# Designing a nanobody against a Streptomyces glyoxalase-like protein

The target is a glyoxalase-like domain-containing protein from Streptomyces, and the sequence used may represent just one domain.

Target sequence: MSASTLAALDAPLLVLRVFSAEFAHLPAPTLGISAIVPDLLELSFHDDLAGFEAWRAALGFAPESVSYHEQSGGRTRVLTAQTGYAGAQVRLLGYAEIPARDGGRSRQGAGR

Starting nanobody (VHH): EVQLVESGGGLVQAGGSLRLSCVASGITISTRFMAWYRQPPGNERDWVATIYRGDTLSADSVKGRFTVSRDNAKNTLYLQMNSLEPEDTATYYCWDRRNQIWGQGTLVTVSS

Residues are numbered sequentially along each chain, not by an antibody scheme. The site includes a helical stretch of the target carrying Asp10, Ala11, Leu14, Arg17, Val18, Ala21 and Glu22. Nearby lie Tyr85 on a strand, Ala86 and Gly87 in a loop, and Ala58 and Leu59 in another helix.

All structures and binding changes here are a computer's predictions, not laboratory observations. Each candidate is compared with the template, the best design up to that point. Mutations are always in the nanobody.

## CDR2 and its neighbours along the helix

Q: What do Thr50Ile and Tyr52Phe do to the starting design?

A: They are predicted to be harmful. In CDR2, Thr50 hydrogen-bonds to the backbone of the target's Ala86, while Tyr52 rests against the target's Leu14 and Val18. Each mutation removes a hydroxyl, and isoleucine cannot offer a side-chain hydrogen bond. That loss may matter, but the candidate cannot be placed reliably and neither mutation can be singled out.

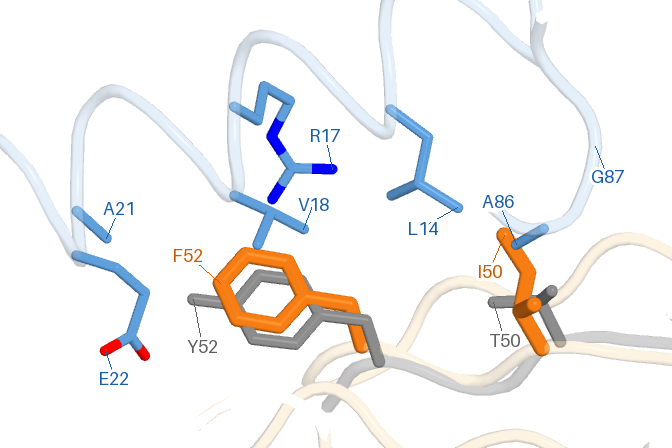
Thr50Ile and Tyr52Phe near the target's Leu14, Val18 and Ala86, with old side chains gray, new ones orange and target residues blue. These views use one predicted model apiece and draw its polar contacts as dashes; the text follows the consensus of the predictions, so the two can differ.

Q: How does Tyr52Arg fare together with Leu57Tyr?

A: It ranks far lower. Leu57, also in CDR2, lies against the target's Asp10, Ala11 and Leu14, and tyrosine may be too bulky there. Arginine at 52 would bring a charge to a hydrophobic patch, close to the target's positive Arg17. Both explanations are guesses, since the binding position becomes uncertain.

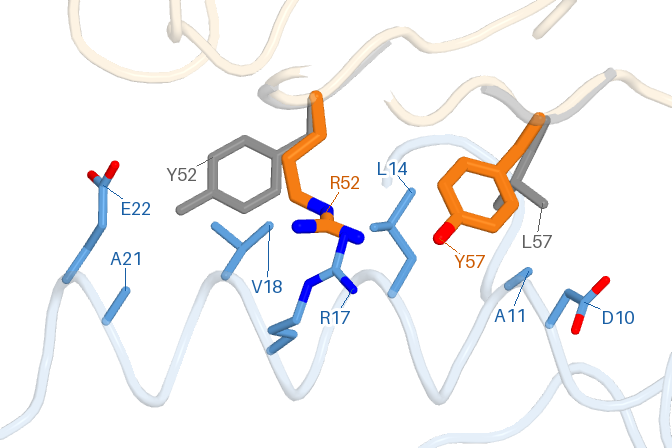
Tyr52Arg and Leu57Tyr, laid onto the earlier design's pose, near the target's Asp10, Ala11, Leu14, Arg17 and Val18.

Q: What about Phe33His with Asp55Thr?

A: The prediction is that they are very harmful. Phe33 in CDR1 nestles among the target's Leu14, Val18, Tyr85 and Ala86, and Asp55 in CDR2 forms a salt bridge with the target's Arg17. Histidine makes a greasy contact more polar, and threonine removes the charge. Either could explain why no dependable complex emerges.

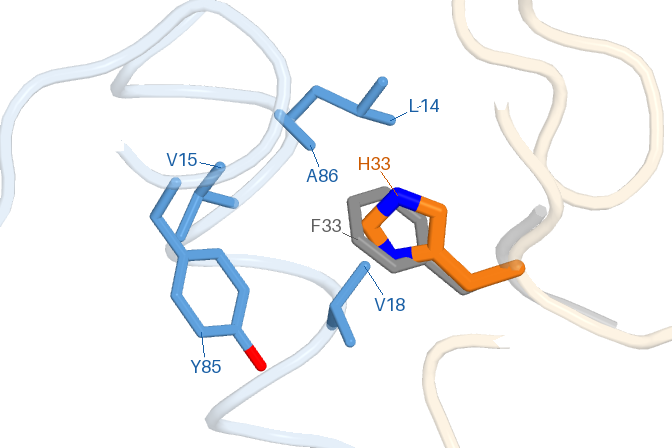
Phe33His, laid onto the earlier design's pose, among the target's Leu14, Val18, Tyr85 and Ala86.

Q: Where do Asp55Pro and Leu57Gly leave the design?

A: Far lower in the ranking. Proline cannot pair with the target's Arg17, and glycine has no side chain to cover Ala11 and Leu14. Both also alter the shapes a backbone prefers, so CDR2 itself may be disturbed, although the modelled complex is too uncertain to tell.

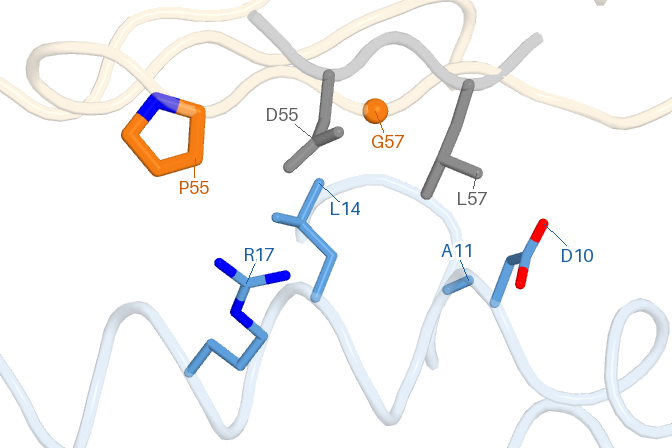
Asp55Pro and Leu57Gly beside the target's Asp10, Ala11, Leu14 and Arg17.

Q: What happens when Tyr52Arg is paired with Asp55Met?

A: This candidate ranks much lower. Its placement on the target is unreliable. The mutations remove the ring that covers the target's Leu14 and Val18, and take this part of CDR2 from negative to positive, plausibly a poor match for the target's Arg17.

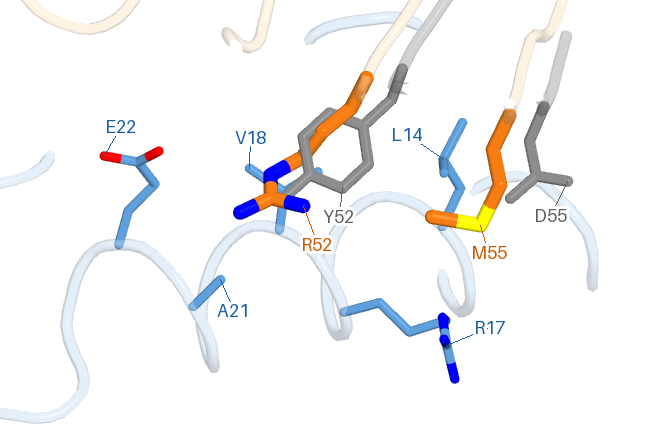
Tyr52Arg and Asp55Met facing the target's Leu14, Arg17 and Val18.

Q: What is the effect of Arg53Lys with Asp55Glu?

A: The pair is predicted to be helpful and becomes the template. Position 53 in CDR2 makes no lasting contact with the target as either residue. Glu55 keeps the salt bridge to the target's Arg17, and its extra methylene may let the charges meet more comfortably. The contacts are otherwise alike at these positions, so the credit cannot be assigned to either mutation.

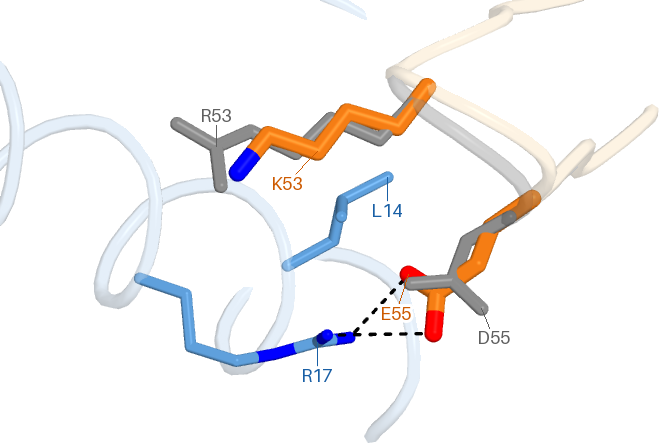
Arg53Lys and Asp55Glu with the target's Leu14 and Arg17.

Q: On this template, how do Phe33Tyr and Tyr52Phe perform?

A: They rank far lower. In effect, a hydroxyl moves between rings that both touch the target's Leu14 and Val18. It may be unwelcome in the nonpolar surroundings of 33, missed at 52, or both. With no trustworthy arrangement of the chains, the question stays open.

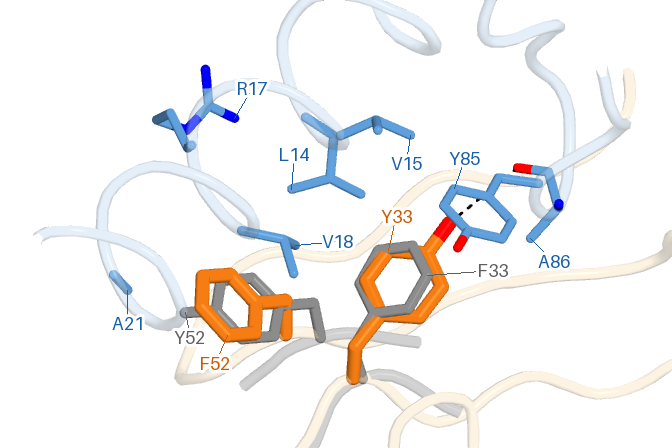
Phe33Tyr and Tyr52Phe near the target's Leu14, Val18, Tyr85 and Ala86.

## The charged contacts and the Tyr85 side

Q: What follows from Arg97Ala and Arg98Thr in CDR3?

A: Together they are predicted to be harmless, ranking about level with the template, which is retained. Both arginines form salt bridges with the target's Glu22, and Arg97 also leans on Val18 and Tyr85. Ala97 only grazes Tyr85, and Thr98 hardly reaches Glu22. The bridges may be worth little here, as often happens when charges are exposed to water, or their loss may be offset by relieving crowded positive charge.

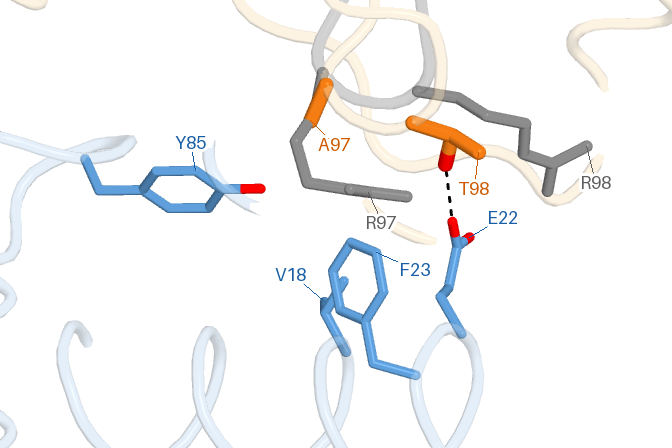
Arg97Ala and Arg98Thr near the target's Val18, Glu22 and Tyr85.

Q: What does Glu55Leu do by itself?

A: It is predicted to be very harmful. Leucine cannot form the salt bridge with the target's Arg17, and the nanobody no longer settles into a credible position. This single mutation suggests that the negative charge matters, which fits the poor results of candidates carrying threonine, proline or methionine at 55.

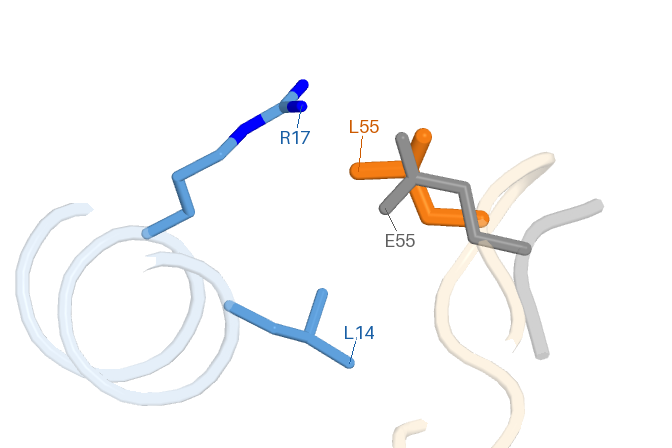
Glu55Leu beside the target's Leu14 and Arg17.

Q: How does Arg97Gln rank?

A: Higher, and it joins the template. Position 97 gives up its salt bridge with the target's Glu22 and its contact with Val18, but glutamine still lies against Tyr85 and now hydrogen-bonds to it. A neutral amide seems to suit this spot better than a long, charged side chain. Alanine could make no such bond, which may be why the earlier CDR3 candidate only broke even.

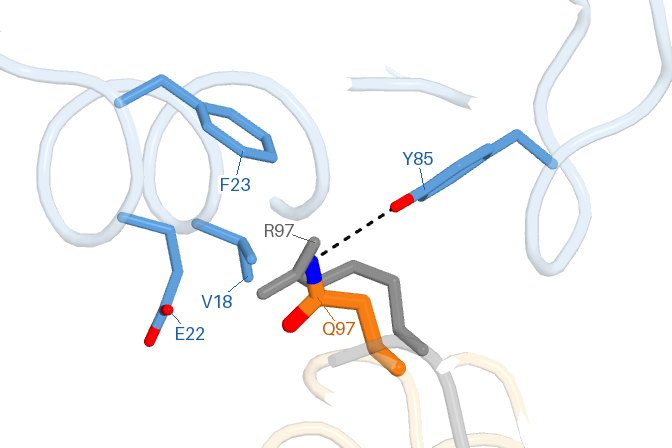
Arg97Gln with the target's Val18, Glu22 and Tyr85.

## Ring positions and the edge of the site

Q: What comes of Tyr52His with Leu57Trp?

A: The candidate falls far lower in rank. Histidine offers a smaller, more polar ring to the target's Leu14 and Val18, while tryptophan puts much more bulk against Asp10, Ala11 and Leu14. A poor fit along the helix is plausible, but the docking is too doubtful to locate it.

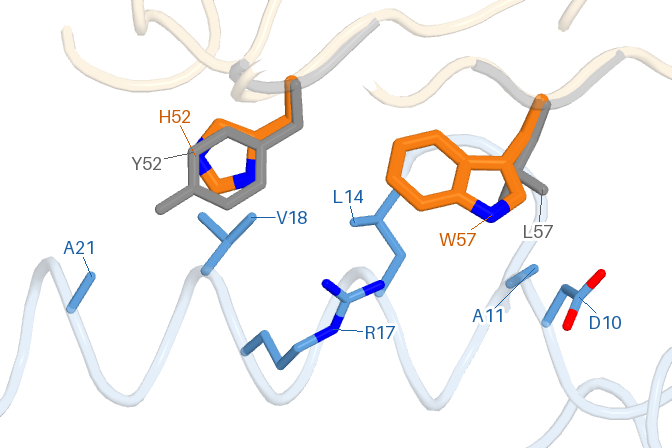
Tyr52His and Leu57Trp, laid onto the earlier design's pose, along the target's Asp10, Ala11, Leu14 and Val18.

Q: And Phe33Trp with Gln100Trp?

A: These are predicted to be strongly harmful. Tryptophan may overfill the space that Phe33 occupies between the target's helix and its Tyr85 and Ala86. In CDR3, the other mutation replaces a residue that hydrogen-bonds to the backbone of the target's Ala58. No reliable structure is available to separate the effects.

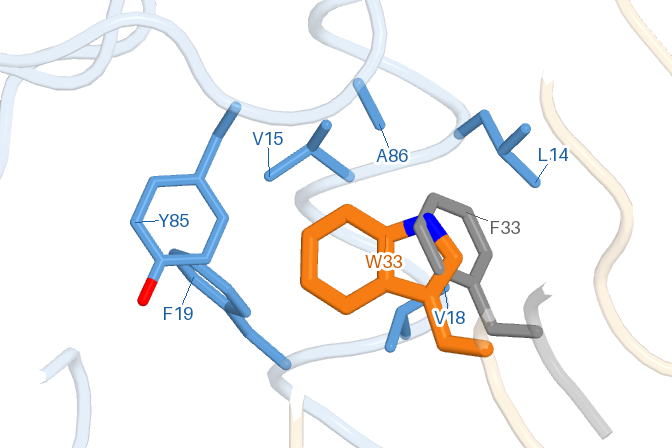
Phe33Trp among the target's Leu14, Val18, Tyr85 and Ala86.

Q: What does Trp95Tyr change?

A: The design ranks lower. Trp95 in CDR3 presses against the target's Tyr85, whereas the smaller tyrosine keeps no steady hold on the target. The nanobody's Gln97 also loses its hydrogen bond to Tyr85, and a new bond from Gln100 to the backbone of the target's Leu59 apparently does not compensate. The broad indole may both cover Tyr85 and help position Gln97.

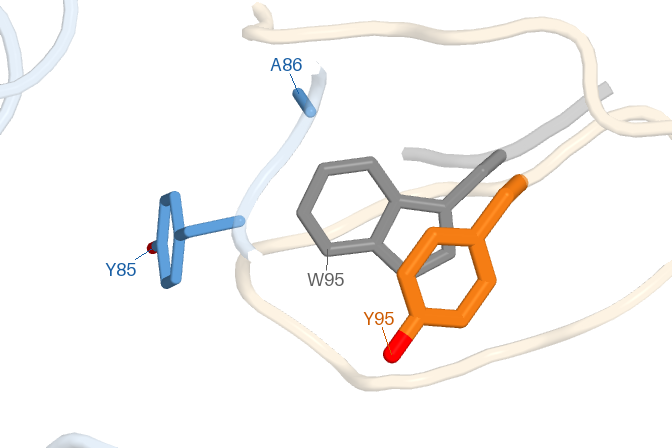
Trp95Tyr next to the target's Tyr85 and Ala86.

Q: What is the result of Gly54Ser?

A: It is predicted to be harmless, with about the same rank, so the template keeps glycine. Neither residue makes a persistent contact with the target, and CDR2 appears to have room for a small side chain here.

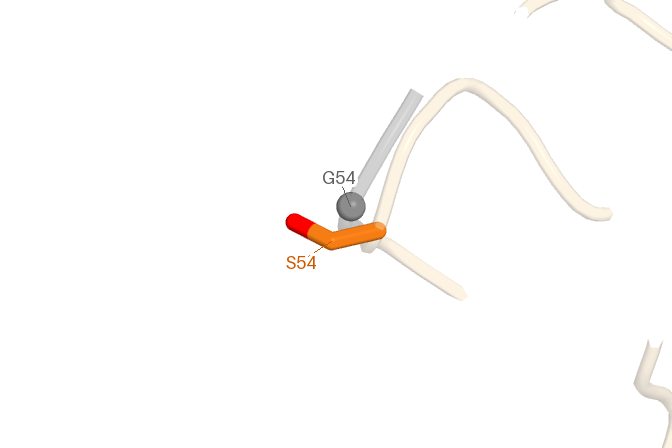
Gly54Ser, with no target residue close enough to be drawn.

## The surface around Leu14 and Val18

Q: How does Tyr52Leu compare with the template?

A: It ranks far lower. Leucine still touches the target's Leu14 and Val18, and the nanobody's Thr50 even regains its starting hydrogen bond to the backbone of Ala86, so the contacts do not explain the drop. Tyrosine's flat ring and hydroxyl may fit in a way that hydrophobicity alone cannot match. That would agree with the losses in candidates carrying phenylalanine, histidine or arginine here.

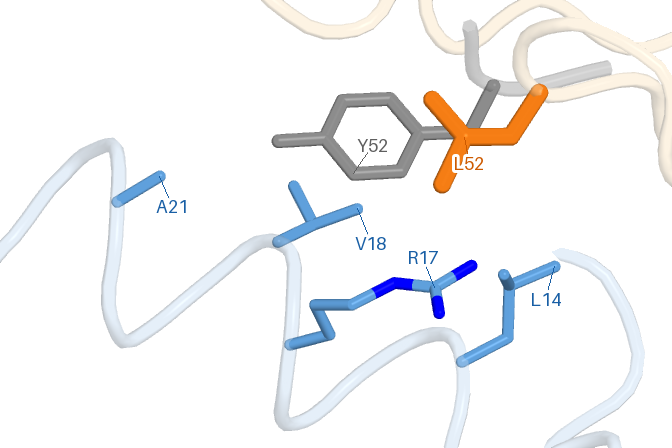
Tyr52Leu against the target's Leu14 and Val18, with Arg17 and Ala21 nearby.

Q: What do Leu57Met and Arg98Ser do together?

A: The combination is predicted to be very harmful. Met57 meets the same target residues as leucine, Asp10, Ala11 and Leu14, while Ser98 loses the salt bridge and scarcely brushes Glu22. The flexible methionine may fit less snugly. Alternatively, Arg98 may matter more in this template, although losing both arginines was tolerated earlier. The candidate cannot distinguish these readings.

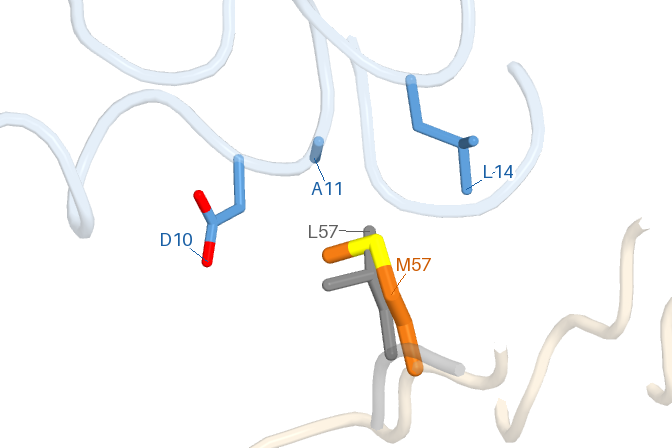
Leu57Met against the target's Asp10, Ala11 and Leu14.

Q: How do Phe33Ile and Thr50Leu fare?

A: They rank much lower. Isoleucine replaces the ring between the target's helix and Ala86 with a side chain that branches close to the backbone. Leucine adds bulk where Thr50 only lightly touches the target's Leu14 and Ala86 in this template, and removes its hydroxyl. Either could spoil the fit, and the binding geometry is left unresolved.

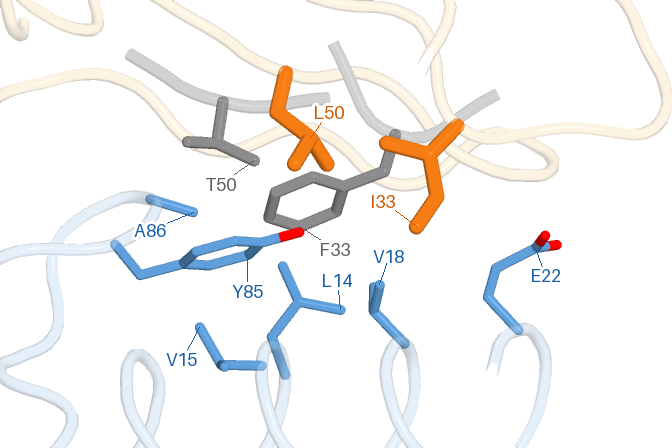
Phe33Ile and Thr50Leu near the target's Leu14, Val18, Tyr85 and Ala86.

Q: What about Thr31Asn with Phe33Leu?

A: They are predicted to be helpful, and both enter the template. Position 31 in CDR1 has no stable target contact before or after. Leu33 keeps the contacts with the target's Val18 and Ala86 but lets go of Leu14 and Tyr85. Meanwhile, the nanobody's Thr50 recovers its hydrogen bond to the Ala86 backbone, and Arg98 now nestles against the target's Glu22. A smaller side chain, branching farther out than isoleucine, may let the surfaces settle together, though a contribution from Asn31 cannot be excluded.

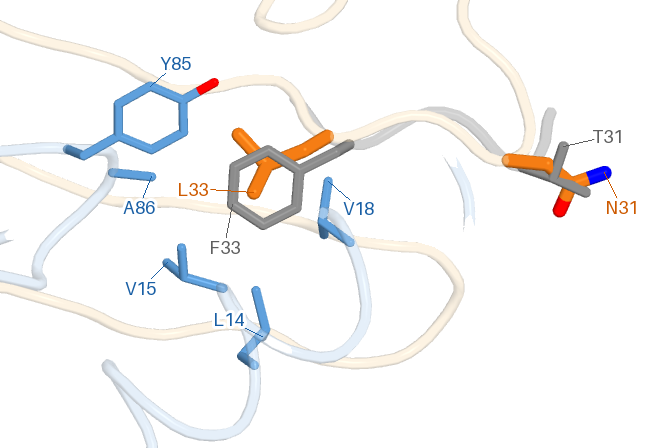
Thr31Asn and Phe33Leu, with the target's Leu14, Val18, Tyr85 and Ala86.

## The resulting interface

The best design overall carries Thr31Asn, Phe33Leu, Arg53Lys, Asp55Glu and Arg97Gln. It ranks far higher than the start, and its interface is predicted with confidence.

Final nanobody: EVQLVESGGGLVQAGGSLRLSCVASGITISNRLMAWYRQPPGNERDWVATIYKGETLSADSVKGRFTVSRDNAKNTLYLQMNSLEPEDTATYYCWDQRNQIWGQGTLVTVSS

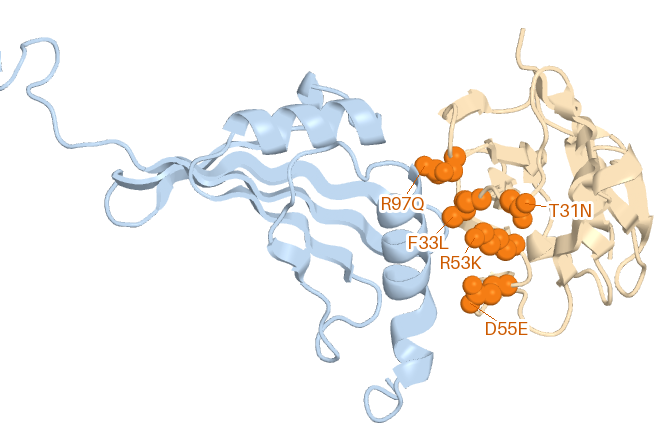
The whole final complex, with the target pale blue, the nanobody pale orange and side chains that differ from the start as orange spheres.

## What this target wants from a binder

Along the target's helix, the predictions favor tyrosine at nanobody position 52 over Leu14 and Val18, and an acid at 55 facing Arg17, with glutamate in the best design. Leucine at 33 and 57 completes the hydrophobic cover, though the evidence for both comes from paired mutations.

At the target's Tyr85, they favor the broad ring of Trp95 and the neutral amide of Gln97. The backbone of the target's Ala86 takes hydrogen bonds from Thr50 and the framework residues Tyr37 and Trp47, the latter two never varied. Gln100 bonds to the backbone of the target's Ala58. Arg98 pairs with the target's Glu22, though its importance is unsettled.

The predictions argue most directly against removing the acid at 55, putting leucine at 52 or shrinking Trp95 to tyrosine. Paired mutations also caution against polar or larger rings at 33, bulky aromatics or glycine at 57, and larger nonpolar residues at 50.